# Mutating a minibinder against a Flavobacteriales acyl-CoA thioesterase

The target is an acyl-CoA thioesterase from Flavobacteriales, and the sequence used may be one domain of the protein.

Target sequence: MNYTSDKIKVRYNETDQMGIVHHSNYLKFFELARIEWLEKLNMPYEEIESNNIILPVVKCELKFIKPLIFGDIFFIKVFCSKKPTSTIEFTYEIFNDKNEITTEGKTSLAFVDSLTRKPLRCPNMIGKLFE

Starting minibinder, 94 residues: MSVEERLEKFEELVESIEGEVKDKESFEERLKEIAEEIEADVYIMEEDDILAASYVFKEDGKEYLIFFEAEFDEETGELSESKAKYSIAPLDSQ

Computed backbone of the complex, before any changes:
């Protein structure tokens, strides 16, 4: 299963003095993309949180292939290919407006009860979305 | 104990357990022992083939989470795969 995000434009505050996107901002790009996907699947973050579930990122990996610079337009493909357990793994591919891959990434997020801090198995309504 | 010291000790202890313990119940008992070693509260979820633990501690007024998950083989009941997954950032982000 995969999703392609809306197009995103690199903002000035996301770049260093040379106009190159600072690596710390890639996690925010990945977050925007997975939240957008969940909304399209009728599982907005607000609904997840209203059920006392938080999704901390517990692991991330990044591979930089080509830089993004200020003013670039890009989009993100998001994949979920593994069955969720008490974690969900998303993989990401960022493409520029020439459809060239610029970045690969992974995030693992844990299902945690916001009140008790106990790990949770992936809720069935979420797990069914990524079968 | 600092955040970094807890993480380093957690990694050491988990690696040791993964080499020694294969069944879910023994693994769960060792995960509880880790909590004392790293001075953290532990919360464990065990469902079907999955054992997961969250270790929660405070440092300088901030709450942190170390998250662990292991999968066990349904037929043998033995450890099939385990991965230490960590969150270094505060659990309650502003």
């Amino acid at each position: 299963m995969n999703y392609t995000s809306d197009k995103i434009k690199v903002r000035y505050n996301e770049t260093d003095q040379m106009g190159i996107v600072h690596h710390s901002n890639y996690l925010k790009f990945f977050e925007l993309a997975r939240i957008e996907w969940l909304e399209k699947l009728n599982m907005p973050y607000e609904e997840i949180e209203s059920n006392n579930i938080i999704l901390p990122v517990v692991k991330c990996e990044l591979k930089f292939i080509k830089p993004l610079i200020f003013g670039d337009i890009f989009f993100i493909k998001v994949f979920c290919s593994k069955k969720p357990t008490s974690t969900i793994e998303f993989t990401y591919e960022i493409f520029n407006d020439k459809n060239e891959i610029t970045t690969e990434g992974k995030t693992s997020l844990a299902f945690v009860d916001s009140l008790t801090r106990k790990p949770l198995r992936c809720p069935n309504m979420i797990g069914k979305l990524f079968e | 104990m600092s955040v970094e010291e807890r993480l380093e000790k957690f990694e050491e202890l988990v690696e040791s357990i993964e080499g020694e313990v294969k069944d879910k119940e023994s693994f769960e008992e060792r995960l509880k022992e880790i909590a004392e070693e790293i001075e953290a509260d532990v919360y464990i979820m065990e469902e079907d083939d999955i054992l997961a633990a969250s270790y929660v501690f405070k440092e300088d007024g901030k709450e942190y989470l170390i998250f662990f998950e292991a999968e066990f083989d349904e037929e043998t009941g033995e450890l099939s795969e385990s991965k230490a997954k960590y969150s270094i950032a505060p659990l309650d982000s502003q």

The site on the target includes strand residues such as Val58, Lys59, Thr87 and Ala110, loop residues Thr85 and Ser86, and a loop running through Arg117, Lys118, Pro119, Leu120 and Arg121. The binder faces it mainly with β-strands.

All structures here are computed, and every effect on binding is a prediction drawn from them, not a measurement. Each candidate is made from, and compared with, the best design so far, called the template.

## S54P/F67L

Binder Ser54, on the second strand, hydrogen-bonds to the backbone of target Arg117 and touches Pro119. Phe67, on the third, covers target Val58, Thr87, Ala110, Val112 and Pro119. With proline and leucine in their places, predicted binding is much weaker.

The binder shifts, the hydrogen bond disappears, and Leu67 reaches only target Thr87. Proline has no hydrogen-bond donor and fits poorly in strands, so it may compound the loss of the ring.

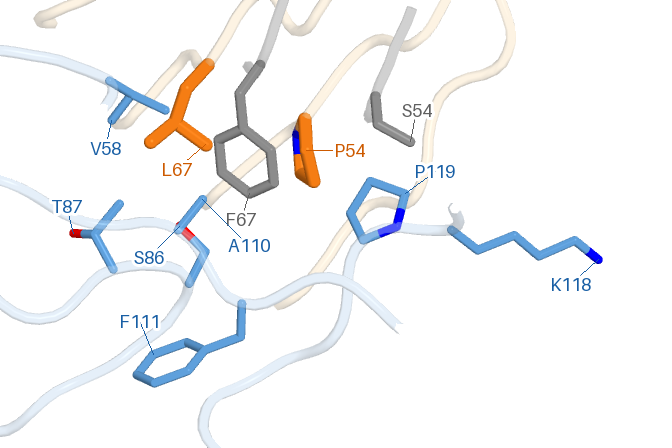
S54P/F67L near target Val58, Thr87 and Pro119, with old side chains gray, new ones orange and target residues blue. The close-ups each come from a single predicted structure, whose polar contacts are dashed; the text follows the consensus of the predictions, so the two can differ.

## A52L

Ala52, on the binder's second strand, rests against target Pro119. Enlarging it to leucine brings a large predicted loss.

Leu52 adds a contact with target Ser86, but binder Glu47 and Asp49 let go of target Arg121, and Ile50 leaves target Thr85. The extra bulk probably pushes these neighbors out of position.

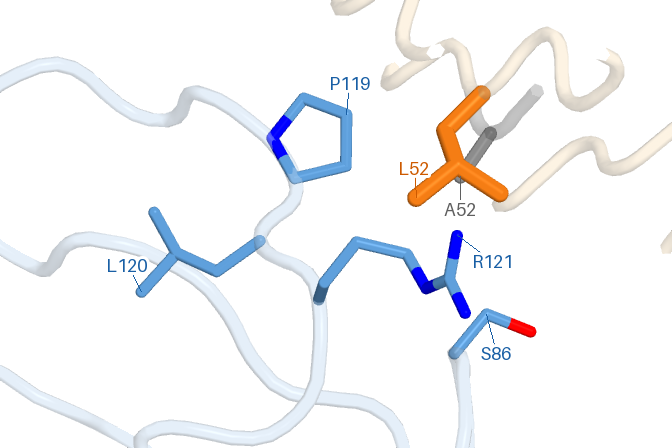
A52L beside target Ser86, Pro119 and Arg121.

## A52M/F67L

Methionine replaces the binder's alanine next to target Pro119, while leucine replaces the ring over Val58 and Ala110. The calculation disfavors the pair.

Met52 extends to target Leu120 and Arg121, Leu67 only grazes its patch, and binder Asp49 loses its salt bridge to Arg121. The loss is smaller than with A52L, perhaps because unbranched methionine bends to fit more easily.

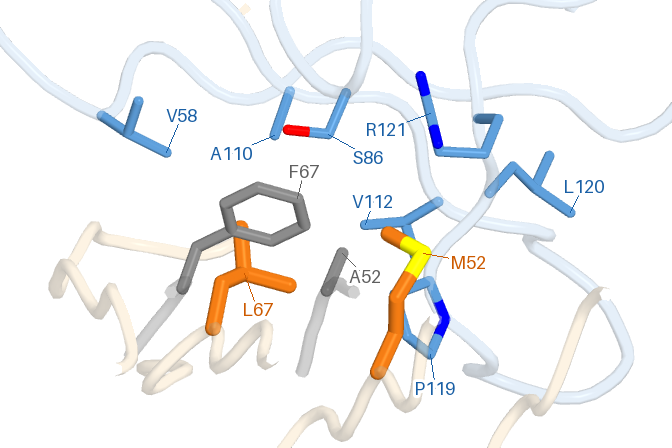
A52M/F67L with target Val58, Ala110, Pro119 and Arg121.

## L91A/D92Q

Near the binder's C-terminus, Leu91 leans on target Arg117, and Asp92 has no lasting partner. Predicted binding is essentially unchanged by the two mutations.

Neither Ala91 nor Gln92 holds a target contact, which suggests that the leucine contributes little. The template stays as it is.

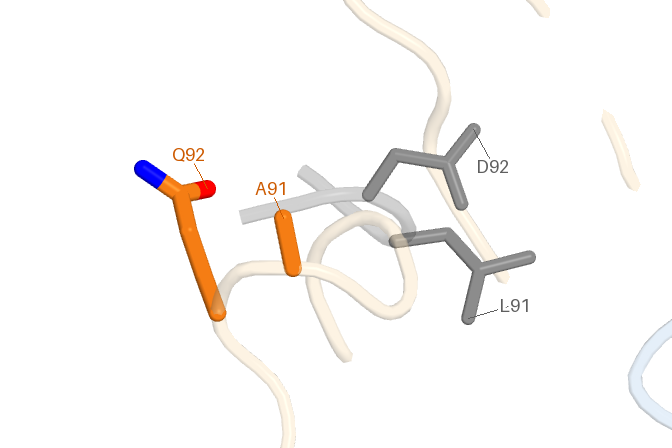
L91A/D92Q, with the old binder laid onto the new pose and no target residue close enough to draw.

## E63D/F67Y

Glu63, on the binder's third strand, forms a salt bridge with target Arg117, and Phe67 covers the largely nonpolar patch around target Val58. Shortening the acid and adding a hydroxyl to the ring gives a predicted loss.

Asp63 keeps the bridge. Tyr67 hydrogen-bonds to target Ser86 but leaves Val112, while binder Glu69 loses its bond to target Thr87. The hydroxyl may disturb the neighboring polar network, although the shorter acid could also matter.

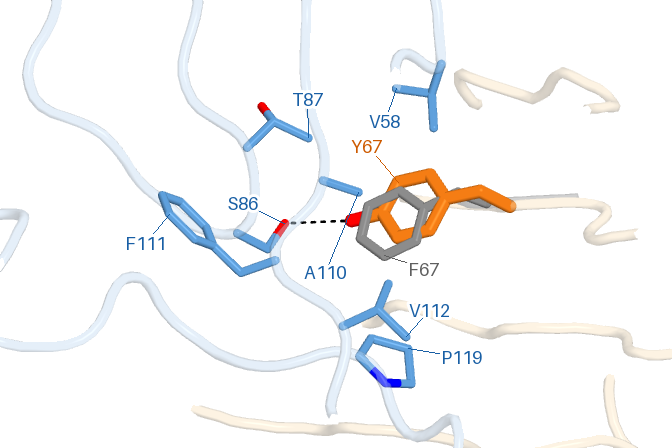
F67Y among target Val58, Ser86, Thr87 and Ala110.

## F67L

Here the only mutation is at binder Phe67, which spans the target from Val58 to Pro119. Leucine is disfavored by the calculation.

It retains target Val58 and Ala110 but gives up Thr87, Val112 and Pro119, and binder Glu69 again loses its bond to Thr87. Hydrophobicity alone seems insufficient: the patch appears to need the breadth of a flat ring.

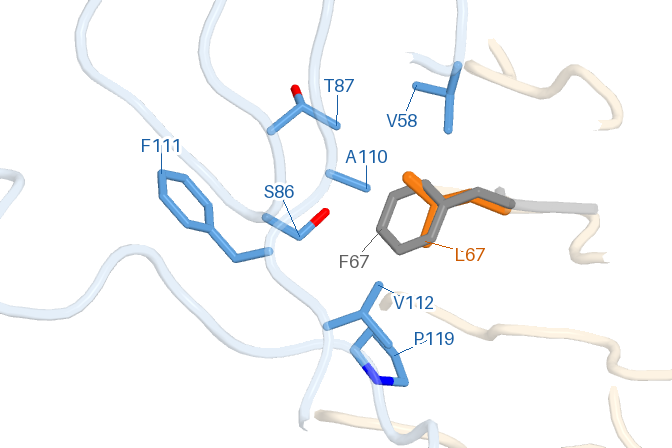
F67L facing target Val58, Thr87, Ala110 and Pro119.

## F27L

Phe27 sits in the binder's second helix and makes no persistent contact with the target. With leucine there, predicted binding is stronger, and this candidate becomes the template.

Leu27 does not engage the target either, though binder Leu65 now meets target Val112. The effect is presumably indirect, and the contacts alone do not explain it.

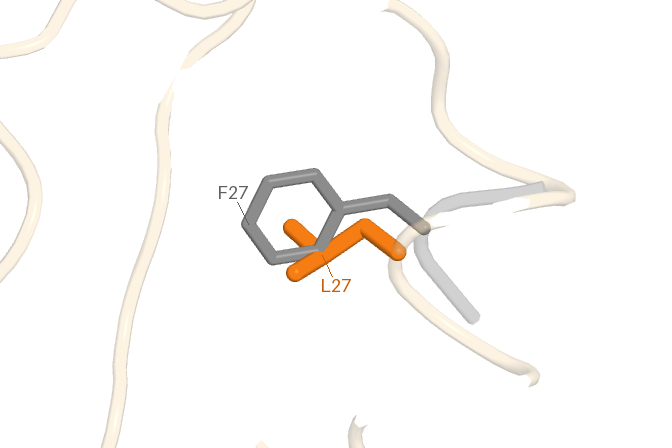
F27L, with no target residue near enough to be shown.

## Y43N/M45L/Y86D

On the binder's first strand, Tyr43 lies against target Arg117 and Lys118, and Met45 runs along Lys118 through Arg121. Binder Tyr86, in a loop, just brushes target Val58. The three mutations together yield a predicted gain and are carried forward.

Asn43 keeps both partners, Leu45 keeps all but Lys118, and Asp86 remains marginal. Binder Lys85 newly contacts target Val58 and Lys59. Smaller side chains may let the surfaces settle together, but no single mutation can be credited.

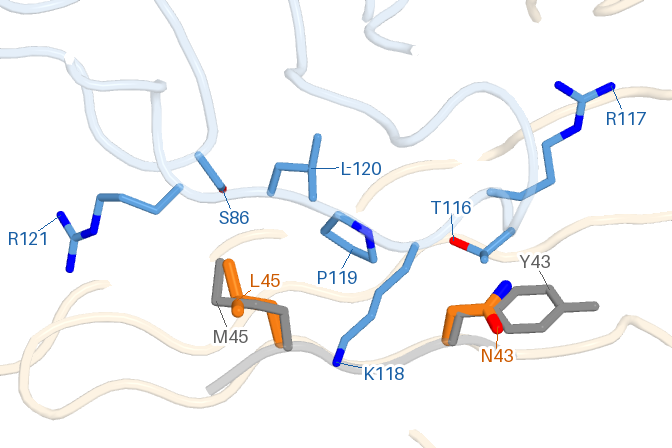
Y43N and M45L along the target loop from Thr116 to Arg121.

## N43D/F67M/K85M

In the new template, Asn43 touches target Arg117 and Lys118, Phe67 covers Val58, Thr87, Ala110 and Pro119, and Lys85 lies against Val58 and Lys59. Predicted binding weakens when all three are replaced.

Asp43 loses target Arg117 despite its complementary charge, and Met85 adds target Thr87. Met67 holds only Val58 and Ala110, as leucine did on its own, making the missing ring a likely contributor.

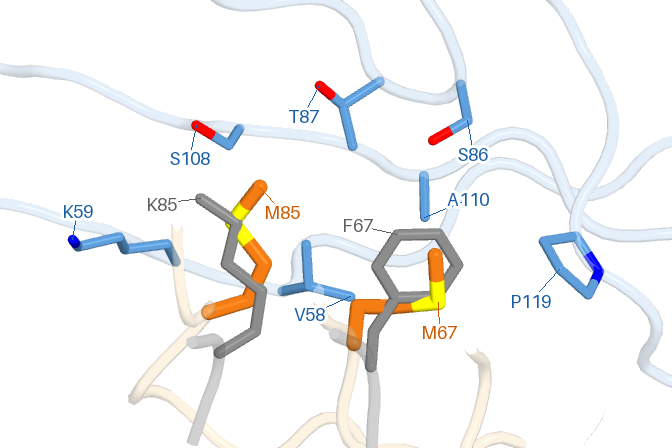
F67M and K85M near target Val58, Lys59, Thr87 and Ala110.

## I44F

Ile44, on the binder's first strand, only skims target Lys118 and Pro119. The calculation neither favors nor disfavors phenylalanine, so the template is retained.

Phe44 is similarly peripheral. Binder Asn43 gains a hydrogen bond to the backbone of target Thr116, while Lys85 leaves target Lys59. A larger side chain apparently adds little where it hardly meets the target.

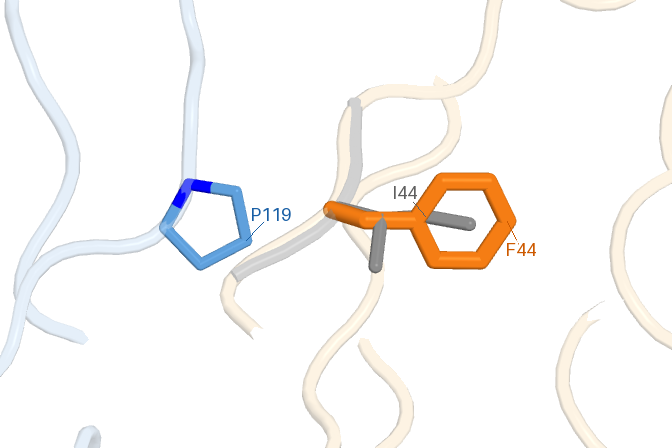
I44F next to target Pro119.

## A53F/S54D/L91D

Binder Ala53 is in marginal contact with target Pro119, Ser54 bonds to the backbone of Arg117, and Leu91 touches that same arginine. This candidate is strongly disfavored by the calculation.

No reliable bound arrangement emerges, so its contacts cannot be read. Aspartate normally cannot donate a hydrogen bond as serine does, which is one possible cause. The bulky Phe53 and charged Asp91 are others.

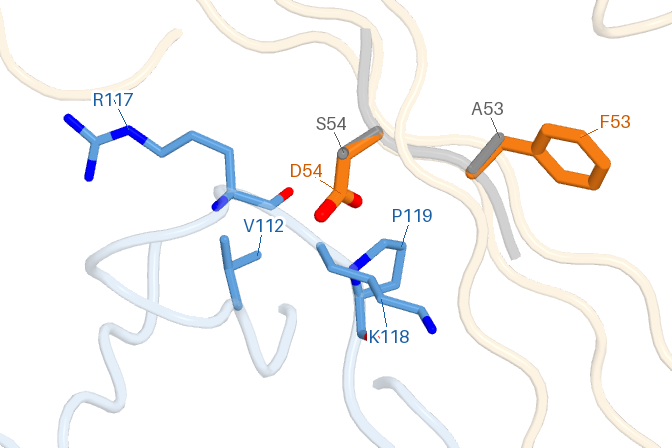
A53F and S54D laid onto the earlier design's pose, near target Arg117, Lys118 and Pro119.

## A53K/E63Q/F67I

These mutations alter binder Ala53 at the fringe of target Pro119, Glu63 in its salt bridge with Arg117, and Phe67 over the Val58 patch. The result is a large predicted loss.

Lys53 stays peripheral, neutral Gln63 scarcely reaches target Arg117, and Ile67 touches only Val58 and Ala110. Losing both bridge and ring probably hurts, and the added positive charge may suit this basic target loop poorly.

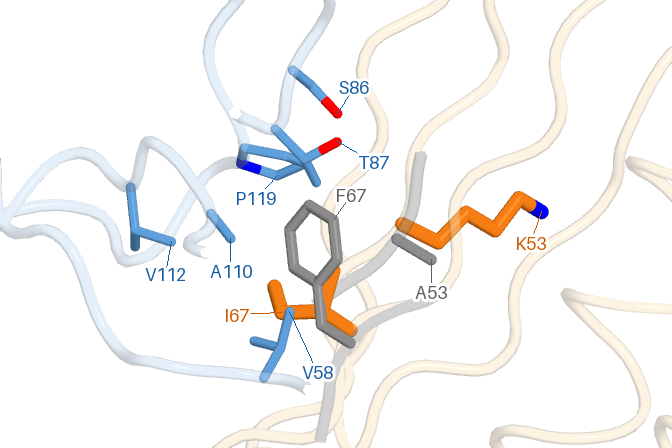
A53K and F67I with target Val58, Thr87, Ala110 and Pro119.

## L45E/L91F

Binder Leu45 lines target Pro119, Leu120 and Arg121, while Leu91 rests on Arg117. With glutamate and phenylalanine, predicted binding is weaker.

Glu45 forms a salt bridge with target Lys118 but leaves Leu120 and Arg121, and Phe91 adds target Ile54. Binder Glu47 and Asp49 lose their bridges to Arg121, though Asp48 gains one. The new charge pairs may not repay the lost nonpolar cover along the loop.

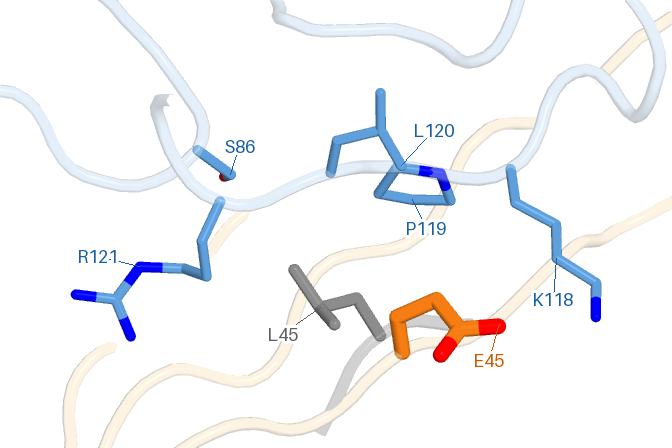
L45E beside target Lys118, Pro119, Leu120 and Arg121.

## I50L/K85S

Ile50, on the binder's second strand, contacts target Thr85 and Arg121, and the loop residue Lys85 lies against target Val58 and Lys59. The calculation favors this pair, which enters the template.

Leu50 keeps the same partners, and Ser85 hydrogen-bonds to the backbone of target Val58. Binder Glu69 adds a bond to the backbone of target Thr87, Glu71 reaches target Thr85, and Glu81 pairs with target Lys82. Removing a long positive side chain beside target Lys59 plausibly allows a closer approach, though the two mutations are not separated.

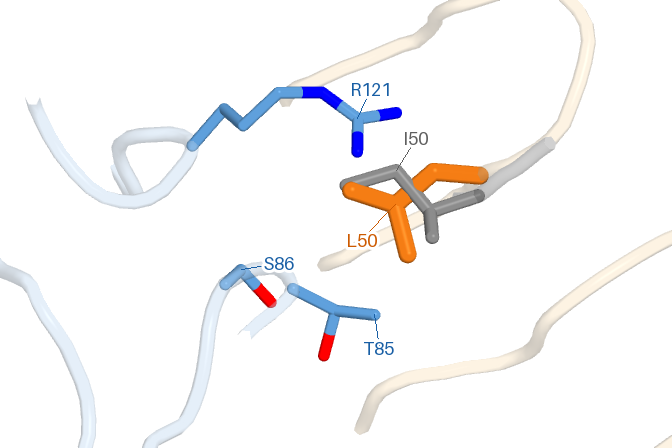
I50L near target Thr85, Ser86 and Arg121.

## E69L/D86Y

Glu69, on the binder's third strand, hydrogen-bonds to target Thr85, Ser86 and Thr87. Binder Asp86 now makes a backbone-to-backbone bond with target Val58, a salt bridge with Lys59 and a bond to the backbone of Cys60. Introducing leucine and restoring tyrosine produces a predicted loss.

Leu69 merely touches target Thr87, and Tyr86 has no stable partner. Both positions appear to face groups that need polar partners, although their separate costs are unknown.

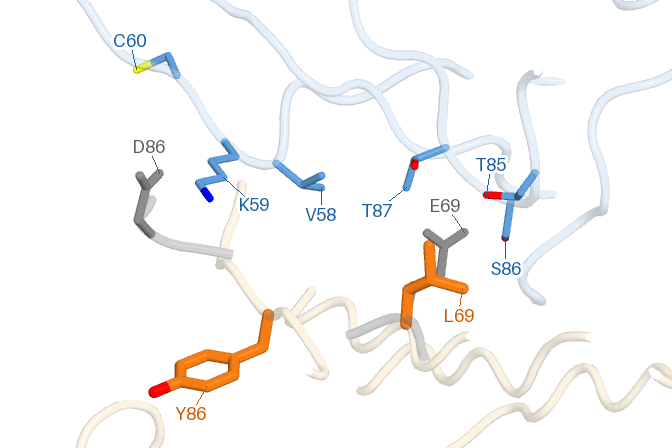
E69L/D86Y with target Val58 to Cys60 and Thr85 to Thr87.

## D49A/A52E

The binder's loop residue Asp49 forms a salt bridge with target Arg121, and Ala52 sits against Pro119. Moving the acid from position 49 to 52 is disfavored by the calculation.

Ala49 loses contact, while Glu52 bridges to target Arg121 and hydrogen-bonds to Ser86. However, binder Glu47 loses its own bridge, and Glu69 its bond to the backbone of target Thr87. Crowding at 52 may again unsettle the neighbors, but removing Asp49 could also be responsible.

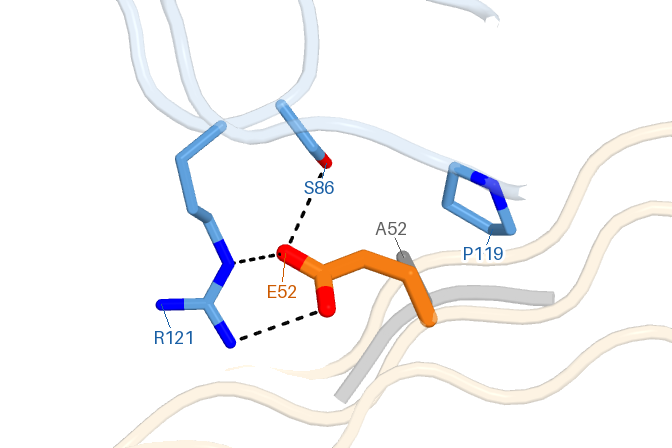
A52E among target Ser86, Pro119 and Arg121.

## The resulting design and what the target wants

The best design carries F27L/Y43N/M45L/I50L/K85S/Y86D. Its predicted binding is much stronger than that of the starting binder, and its interface is modeled with confidence.

Final sequence: MSVEERLEKFEELVESIEGEVKDKESLEERLKEIAEEIEADVNILEEDDLLAASYVFKEDGKEYLIFFEAEFDEETGELSESKASDSIAPLDSQ

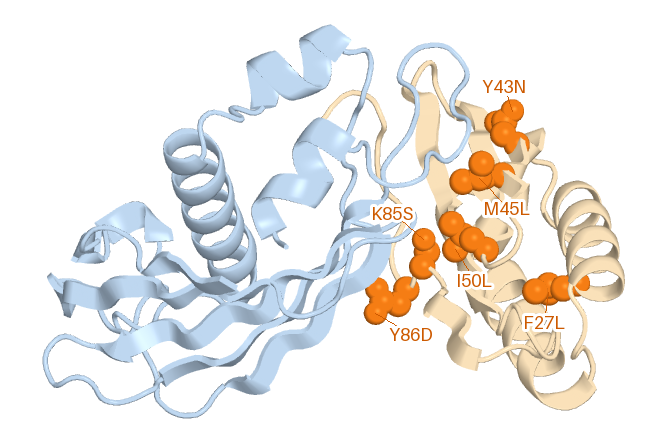
The final complex, with the target pale blue, the binder pale orange and side chains that differ from the start as orange spheres.

The predictions favor phenylalanine at binder position 67, spread over target Val58, Thr87, Ala110 and Pro119. Every candidate replacing it is disfavored, though only leucine is tested alone.

Along the target's Arg117–Arg121 loop, they favor a binder with nonpolar Leu45 and Leu50, small Ala52, a hydrogen-bond donor in Ser54, and acids at 47, 49 and 63 to meet the arginines. Elsewhere they favor polar partners: binder Glu69 for target Thr85 to Thr87, and binder Ser85 and Asp86 for the strand edge from target Val58 to Cys60. Much of this rests on combined mutations. Binder Leu27 helps from outside the interface, while positions 44, 91 and 92 look more tolerant.

The calculations argue against adding bulk at binder position 52, placing proline or aspartate at 54, and trading the polar groups at 69 and 86 for hydrophobic ones. A new salt bridge or hydrogen bond is no assurance of a predicted gain when it displaces the contacts around it.